# A helical minibinder against a bacterial arsenite methyltransferase

We start with a 63-residue, three-helix binder that lays its third helix across its target, a bacterial arsenite methyltransferase, while the other helices and a loop hold the neighboring surface. Every structure and outcome here comes from computer prediction, and none has been checked by experiment.

The target: MRKEKRPYVCPTELAGSLDNILRKAVHNPRKILEPYIRKNMTVLDLGCGPGYFTTELARLVGAEGRIIGVDLQQGMLEKTIRKIRGTYLEQRVKIHKCQEDKIGVPEKVDFVLLFWMIHEVPDQQRLFRELKSILNPDGRIWIIEPKIHVRKRSFNNMITLCELSGFEIIDRPKVCLSRTVLLSIRNK

The starting binder: MEEQIMKIYEYNLKEGYTEEAYSFIMSSMSLLKKLKEEGDKKMLKKFKKYLDALEEVVKEDEE

Co-folded model of the target and the binder:
């Protein structure tokens, strides 16, 4: 049950602040998301944090689309709510607090975004099993991990676990300073 | 620290991330200048560790 997280390179507190400054410099949410997010999608923003990608997701899916913003930390969800409240995007975003070992989303989704969060998940196999159960048959999962924290071998091991869980690789889109993989459910 | 920032900039350019590379170097140099002017030794040390980690990413990809 004990989660061990080892940031070999960045202190947690400073990494959050410094990482936010430098991350905004190299990660433009519209440029990253626009090729993959379609109008009318239901998108799960898993590990949404303070909503950096959530607002652009909501913009891209349009009035008939839906974003489910999920995070373990209530404080992060409150930051996301404040960012959306009172805007034309408010009706497109549903906020959901997950548990350490369960997403708990009852809806089926068309797309799952895991941006810089999966390396913090203690049981990835359980995560992928739950994601498969809520992903629509033609749905996709995009996993994006920081090169600064996730080595090639660790990322490749995660991909192997995805494949053993019934997913297949569609593409490896490029995102600055990140390792990424785009997955679908394997059709048999 | 400036040399590290330049190395990471060049790496991002080589990888085809031209806009990101320019934005990174401008933001990083501006932050470095601000921290030096304010004498924030604690934040400078943390920034150095962050750049060291990015430099290791560059080294890994060169292999």
């Amino acid at each position: 049950m004990r989660k061990e997280k080892r940031p070999y390179v960045c202190p947690t507190e400073l990494a959050g602040s410094l990482d936010n400054i430098l991350r905004k410099a190299v990660h433009n949410p519209r440029k990253i998301l626009e090729p993959y997010i379609r109008k009318n999608m239901t998108v799960l923003d898993l590990g949404c944090g303070p909503g950096y990608f959530t607002t652009e997701l909501a913009r891209l899916v349009g009035a008939e689309g839906r974003i489910i913003g999920v995070d373990l930390q209530q404080g992060m969800l409150e930051k996301t709510i404040r960012k959306i409240r009172g805007t034309y995007l408010e009706q497109r975003v549903k906020i959901h607090k997950c548990q350490e070992d369960k997403i708990g989303v009852p809806e089926k989704v068309d797309f799952v975004l895991l941006f810089w969060m999966i390396h913090e998940v203690p049981d990835q196999q359980r995560l992928f099993r739950e994601l498969k159960s809520i992903l629509n048959p033609d749905g996709r999962i995009w996993i994006i991990e920081p090169k600064i924290h996730v080595r090639k071998r660790s990322f490749n091991n995660m991909i192997t676990l995805c494949e053993l869980s019934g997913f297949e690789i569609i593409d490896r889109p490029k995102v600055c300073l990140s390792r990424t993989v785009l997955l679908s459910i394997r059709n048999k | 620290m400036e040399e590290q920032i330049m190395k990471i900039y060049e790496y991002n350019l080589k990888e085809g991330y031209t806009e990101e590379a320019y934005s990174f170097i401008m933001s990083s140099m501006s932050l470095l200048k601000k921290l030096k002017e304010e004498g924030d030794k604690k934040m400078l040390k943390k920034f150095k560790k962050y750049l060291d980690a990015l430099e290791e990413v560059v080294k890994e990809d060169e292999e």

On helix 3, the binder's Phe47, Tyr50 and Leu54 cover a hydrophobic patch formed by the target's Leu18, Leu22, Ile148 and Leu177. Acidic binder residues on either side pair with the target's Lys31, Lys147, Lys152 and Arg179. We compare each mutant with the parent sequence, meaning the best design so far.

## Along helices 2 and 3

We begin with Lys49Trp, at a helix 3 position with no steady target contact. With this change, binding is predicted to stay about the same. The tryptophan reaches the target's Cys10, but that contact apparently adds little, and we keep lysine.

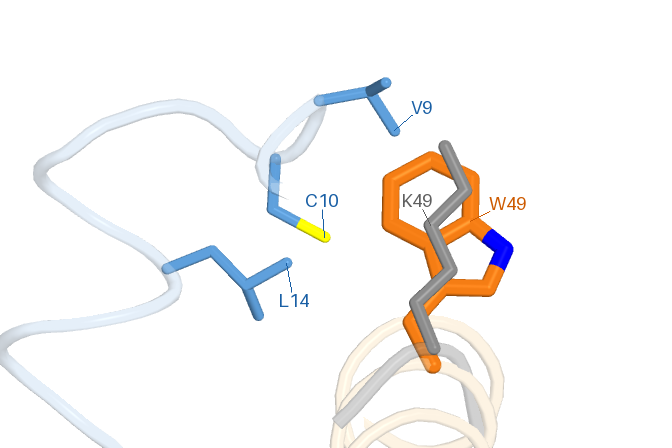
Lys49Trp near the target's Val9, Cys10 and Leu14, with the old side chain gray, the new one orange and target residues blue. Each close-up shows one of several predicted models, with close polar atoms joined by dashes; the text goes by what most predictions agree on, which may be fewer bonds.

Next come Leu54Arg and Asp61Gly together. Leu54 rests on the target's Ile148 and Leu177, while Asp61 forms salt bridges with its Lys147 and Lys152. The computed result is far weaker binding, and the mutant cannot be placed reliably on the target. Putting a charge on a hydrophobic patch and removing salt bridges could both hurt, so we leave both changes behind.

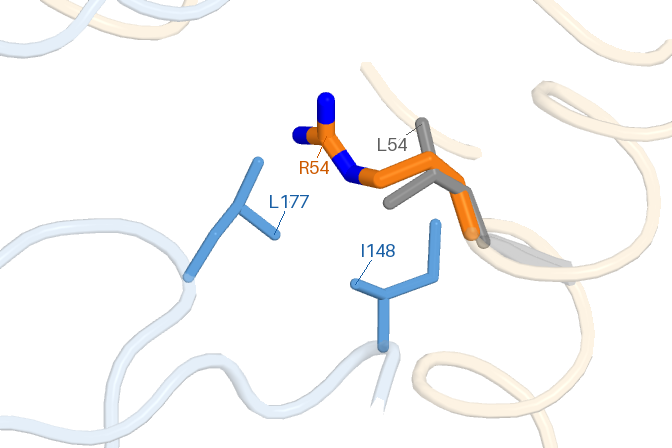
Leu54Arg, laid onto the earlier design's pose, with the target's Ile148 and Leu177.

Ser27Thr alters a helix 2 residue that only grazes the target's Ala25. If we build this in, the target should find the binder a tighter partner. Threonine settles against Ala25, probably through its extra methyl group, and this mutant becomes the parent sequence.

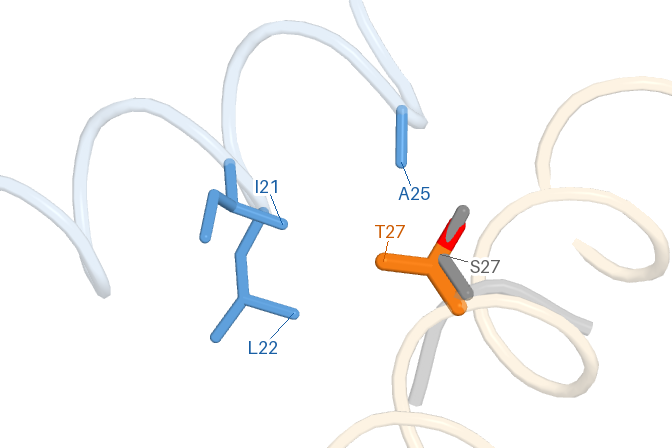
Ser27Thr beside the target's Ile21, Leu22 and Ala25.

Now we pair Lys46His with Leu54Phe. Lys46 has no steady contact in this parent, and Leu54 lies on the target's Ile148 and Leu177. The pair lowers predicted affinity and is dropped. Histidine brushes the target's Leu18, phenylalanine keeps leucine's partners, and the binder's Tyr11 gains contact with the target's Leu177. These contacts don't explain the loss.

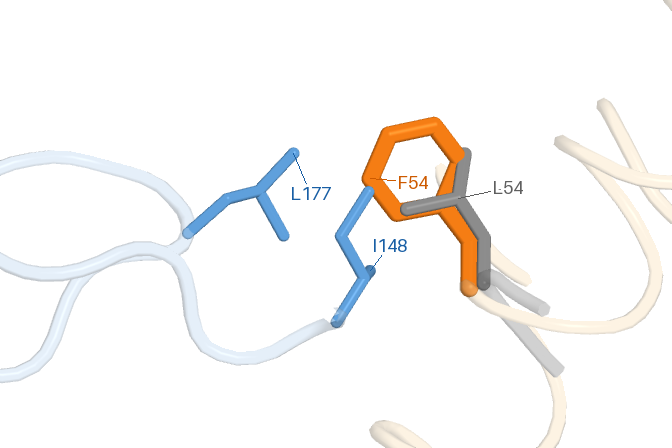
Leu54Phe with the target's Ile148 and Leu177.

## The middle of helix 3 and its surroundings

Tyr50Leu replaces a ring that sits against the target's Leu22 and Ile148. This mutant is predicted to underperform the parent sequence, so tyrosine stays. Leucine touches the target's Leu18 and Leu22 but misses Ile148, and the binder's Glu60 loses its hydrogen bond to the backbone of the target's Lys152. Tyrosine's reach across the patch seems to matter.

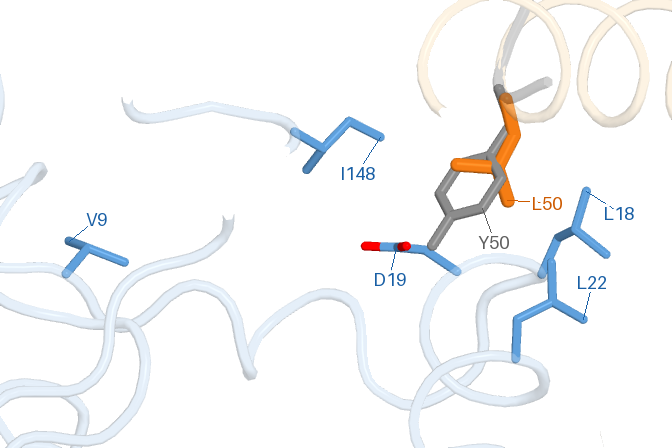
Tyr50Leu among the target's Leu18, Asp19, Leu22 and Ile148.

Tyr50Lys changes the same ring, this time with Leu31Val, at a helix 2 position just touching the target's Leu18. Adding these should make binding far weaker, and neither is kept. Valine skims the target's Leu18 and Ile21, while lysine trades the ring's packing for a salt bridge to its Asp19. The binder's Glu60 again loses its hydrogen bond. The salt bridge probably cannot replace the packing, though valine may share the blame.

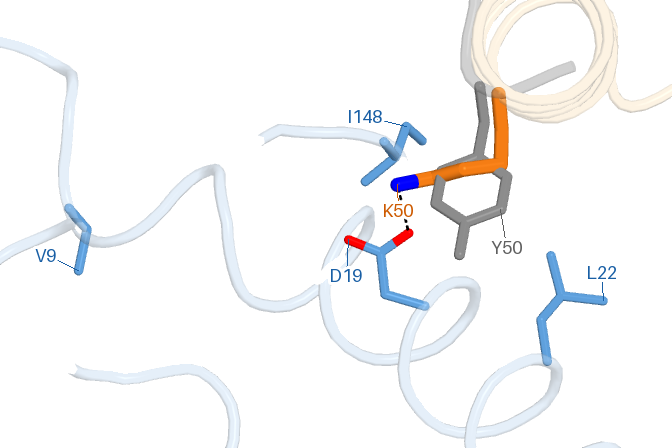
Tyr50Lys with the target's Asp19, Leu22 and Ile148.

Phe47Ala comes with Leu54Phe. Phe47 leans on the target's Leu18, and Leu54 on its Ile148 and Leu177. With both applied, binding is presumably reduced, so the parent sequence stands. Alanine hardly reaches Leu18, although the binder's Tyr50 now contacts it and Phe54 adds the target's Leu22. The cost could come from a gap at 47 or extra bulk at 54.

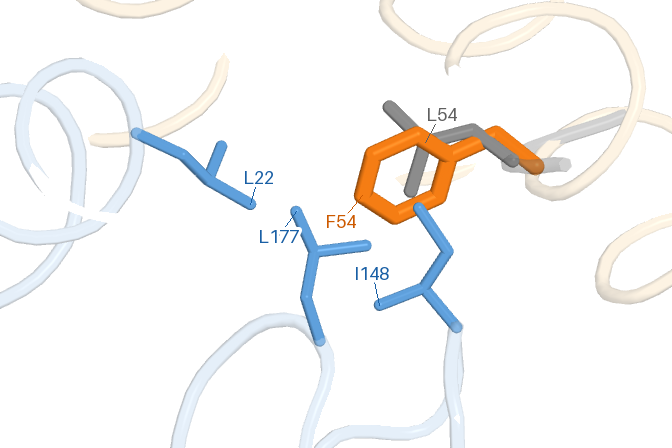
Leu54Phe against the target's Leu22, Ile148 and Leu177.

Then we have Asn12Gln and Leu54Lys. Asn12, on helix 1, lightly touches the target's Cys176 and Leu177, next to where Leu54 meets its Ile148 and Leu177. The computation gives far weaker binding and no dependable placement, so we discard both. As with arginine, a charge at 54 is the likely culprit, though neither substitution is tested alone.

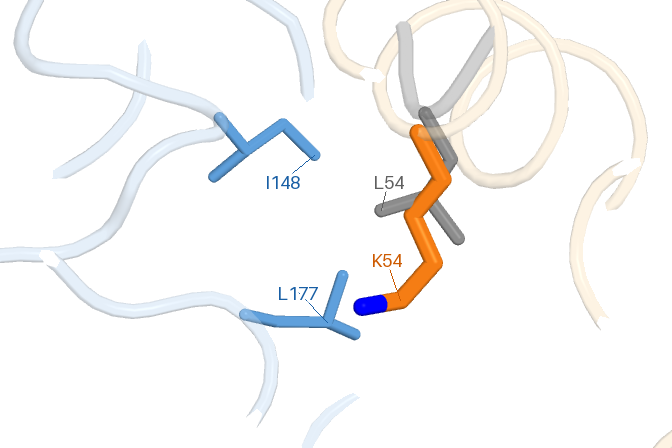
Leu54Lys, laid onto the earlier design's pose, with the target's Ile148 and Leu177.

## The loop and the helices that follow

Tyr17Phe removes a hydroxyl from the loop residue lying along the target's Lys174, Val175 and Cys176. If we make this change, the target is expected to hold the binder more tightly. The ring keeps all those neighbors, and the binder's Tyr11 gains packing against the target's Leu177. This spot may simply prefer a less polar ring. We carry Phe17 forward.

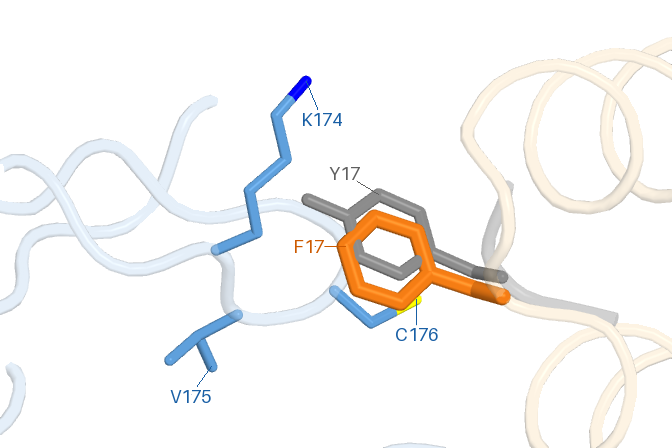
Tyr17Phe along the target's Lys174, Val175 and Cys176.

Leu54Gln, on its own, changes the leucine covering the target's Ile148 and Leu177. It compromises predicted affinity, and leucine stays. Glutamine reaches the same residues, but the binder's Glu60 loses its hydrogen bond to the target's Lys152. A polar amide is probably a poor match for this hydrocarbon surface, even where it fits.

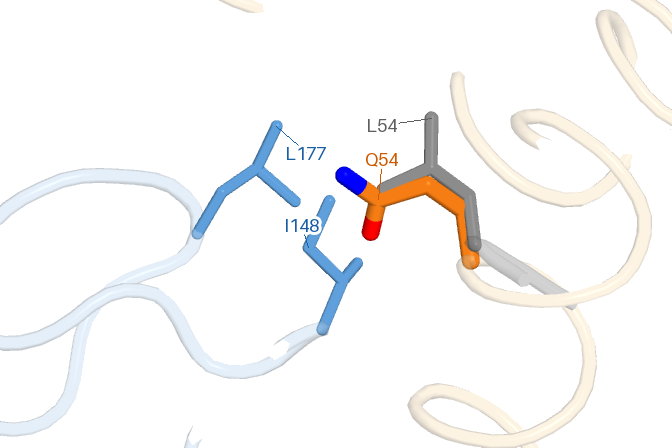
Leu54Gln with the target's Ile148 and Leu177.

Ile25Phe changes a helix 2 residue with no lasting target contact. The mutant roughly matches the parent sequence in predicted binding. Phenylalanine also stays clear of the target, which likely explains the result, and we retain isoleucine.

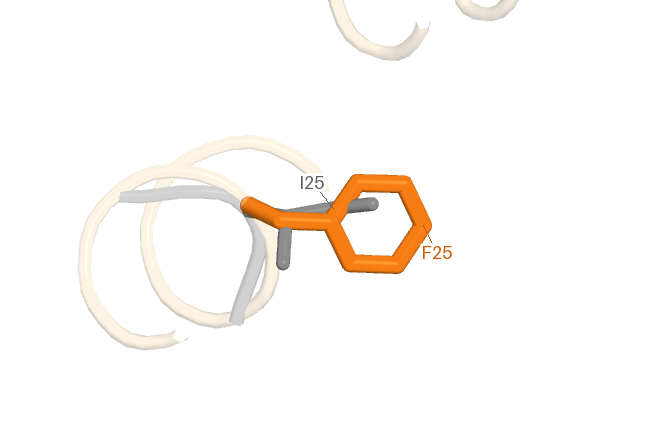
Ile25Phe, with no target residue close enough to draw.

Met43Tyr and Val57Trp enlarge residues toward opposite ends of helix 3. Met43 contacts the target's Leu14, Ala15 and Leu18, and Val57 its Lys147. Adding them should make binding far weaker, so neither stays. Tyrosine keeps only Leu14. Tryptophan adds the target's Leu177, but the binder's Tyr11 loses that contact and its Glu60 loses the backbone hydrogen bond. Either large ring might disturb how the helix sits.

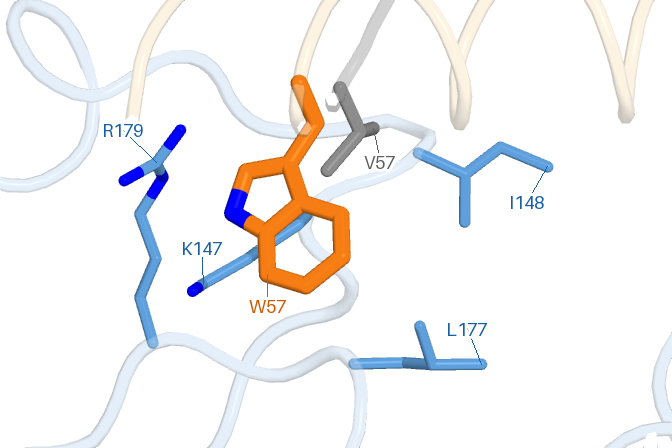
Val57Trp near the target's Lys147, Ile148, Leu177 and Arg179.

## The hydrophobic patch and its rim

Now take Asn12Ile with Glu56Asp. Asn12 grazes the target's Cys176 and Leu177, and Glu56, on helix 3, has no steady partner. With these applied, modelled binding is enhanced, and we have a new parent sequence. Isoleucine packs against both target residues and aspartate brushes the target's Arg151, while the binder's Phe47 loses a contact with the target's Leu22. The nonpolar packing at 12 is the likelier source of the gain, but we cannot separate the changes.

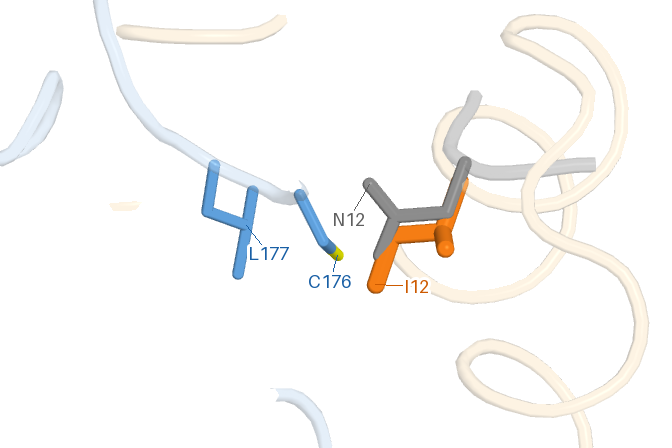
Asn12Ile beside the target's Cys176 and Leu177.

Phe47Leu shrinks the side chain resting on the target's Leu18. Computed binding is essentially unaltered, and we keep phenylalanine. Leucine only skims Leu18, which suggests that close packing from this position is not essential.

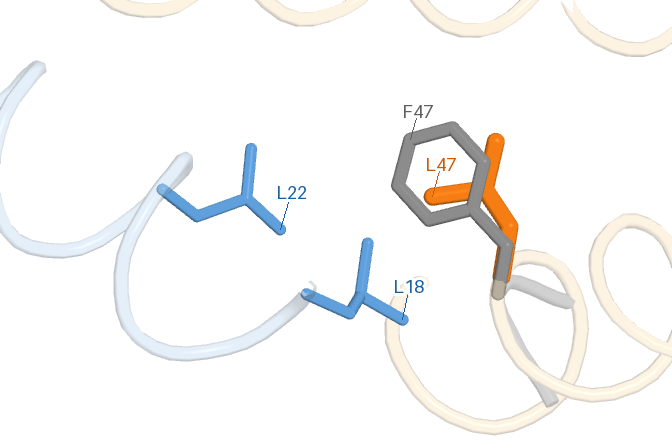
Phe47Leu near the target's Leu18 and Leu22.

Tyr50His is combined with Leu54Phe. In this parent, Tyr50 hydrogen-bonds to the target's Asp19 and packs against its Asp19, Leu22 and Ile148, while Leu54 covers its Ile148 and Leu177. If both go in, the target should find the binder a far looser partner, so we pass them over. The binder shifts position. Phenylalanine keeps leucine's contacts, but histidine touches only the target's Leu18 and Asp19, without the hydrogen bond. Losing tyrosine's span is a plausible cause, possibly compounded by bulk at 54.

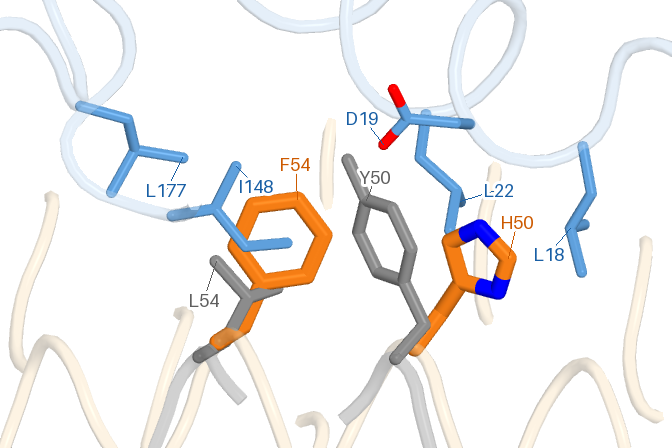
Tyr50His and Leu54Phe with the target's Leu18, Asp19, Leu22, Ile148 and Leu177.

Ser28Met and Asp56Gly alter two light contacts, with the target's Leu22 and Arg151 respectively. Together they boost predicted affinity, and both join the parent sequence. Methionine packs against Leu22 from helix 2, glycine makes no steady contact, and the binder's Leu54 lets go of the target's Leu177. Better coverage of Leu22 may explain the gain, though glycine could contribute.

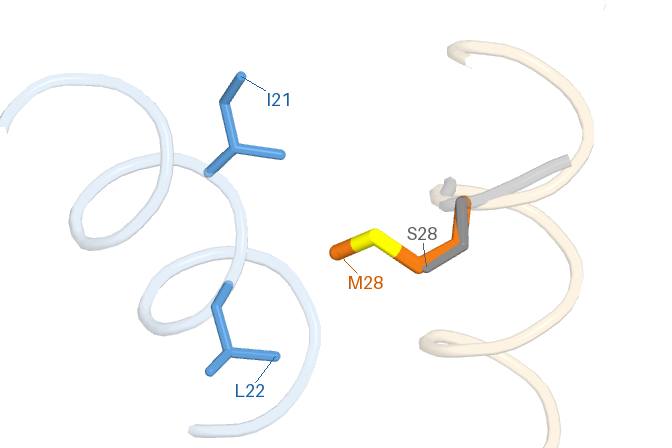
Ser28Met beside the target's Ile21 and Leu22.

Leu54Gln returns, now with Glu60Asp. Leu54 rests on the target's Ile148. Glu60 lies against the target's Lys152, hydrogen-bonds to its backbone and forms a salt bridge with Arg179. This mutant is expected to bind more weakly than the parent sequence, which we keep. Glutamine still meets Ile148, but aspartate merely brushes the target's Arg151, probably being too short for glutamate's partners. Since glutamine already hurts predicted binding alone, aspartate's share is uncertain.

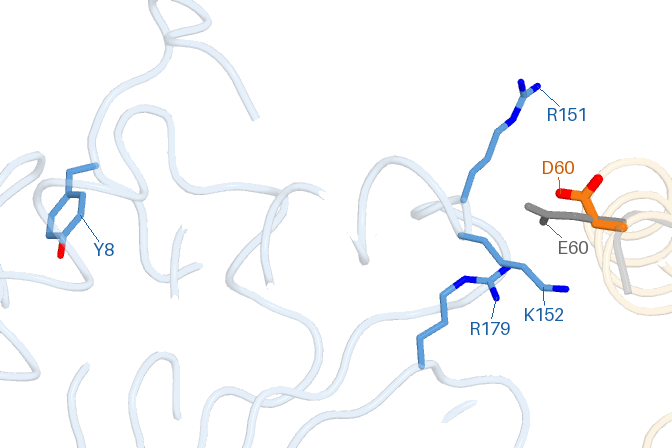
Glu60Asp near the target's Arg151, Lys152 and Arg179.

## The whole interface

The best design carries Asn12Ile, Tyr17Phe, Ser27Thr, Ser28Met and, by way of aspartate, Glu56Gly. Its interface is modelled with confidence, and its predicted binding is far better than the starting design's.

Its sequence: MEEQIMKIYEYILKEGFTEEAYSFIMTMMSLLKKLKEEGDKKMLKKFKKYLDALEGVVKEDEE

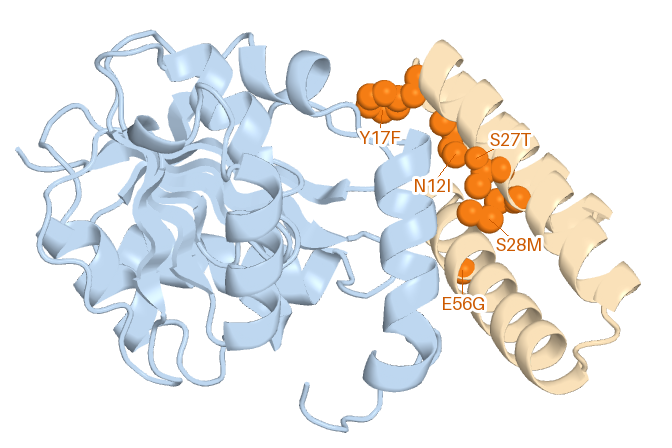
The final complex, with the target pale blue, the binder pale orange and side chains that differ from the start as orange spheres.

So what does this target want? The predictions favor a binder with tyrosine at 50, spanning the target's Leu18, Leu22 and Ile148 and hydrogen-bonding to Asp19, and leucine at 54 against Ile148. Around that center they favor nonpolar packing: Phe17 and probably Ile12 by the target's Cys176, Thr27 on its Ala25, and probably Met28 on its Leu22. The best design also keeps an acidic rim, largely untested one residue at a time. Its Glu19 and Glu20 face the target's Lys31, and its Glu15, Glu60 and Asp61 engage the target's Lys147, Lys152 and Arg179.

Binder positions 25 and 49 tolerate large rings, and 47 tolerates leucine, without predicted benefit. The predictions argue against replacing Tyr50 and against polar or charged side chains at 54. With less certainty, because these changes come only in pairs, they also discourage phenylalanine at 54, large rings at 43 and 57, and shortening Glu60.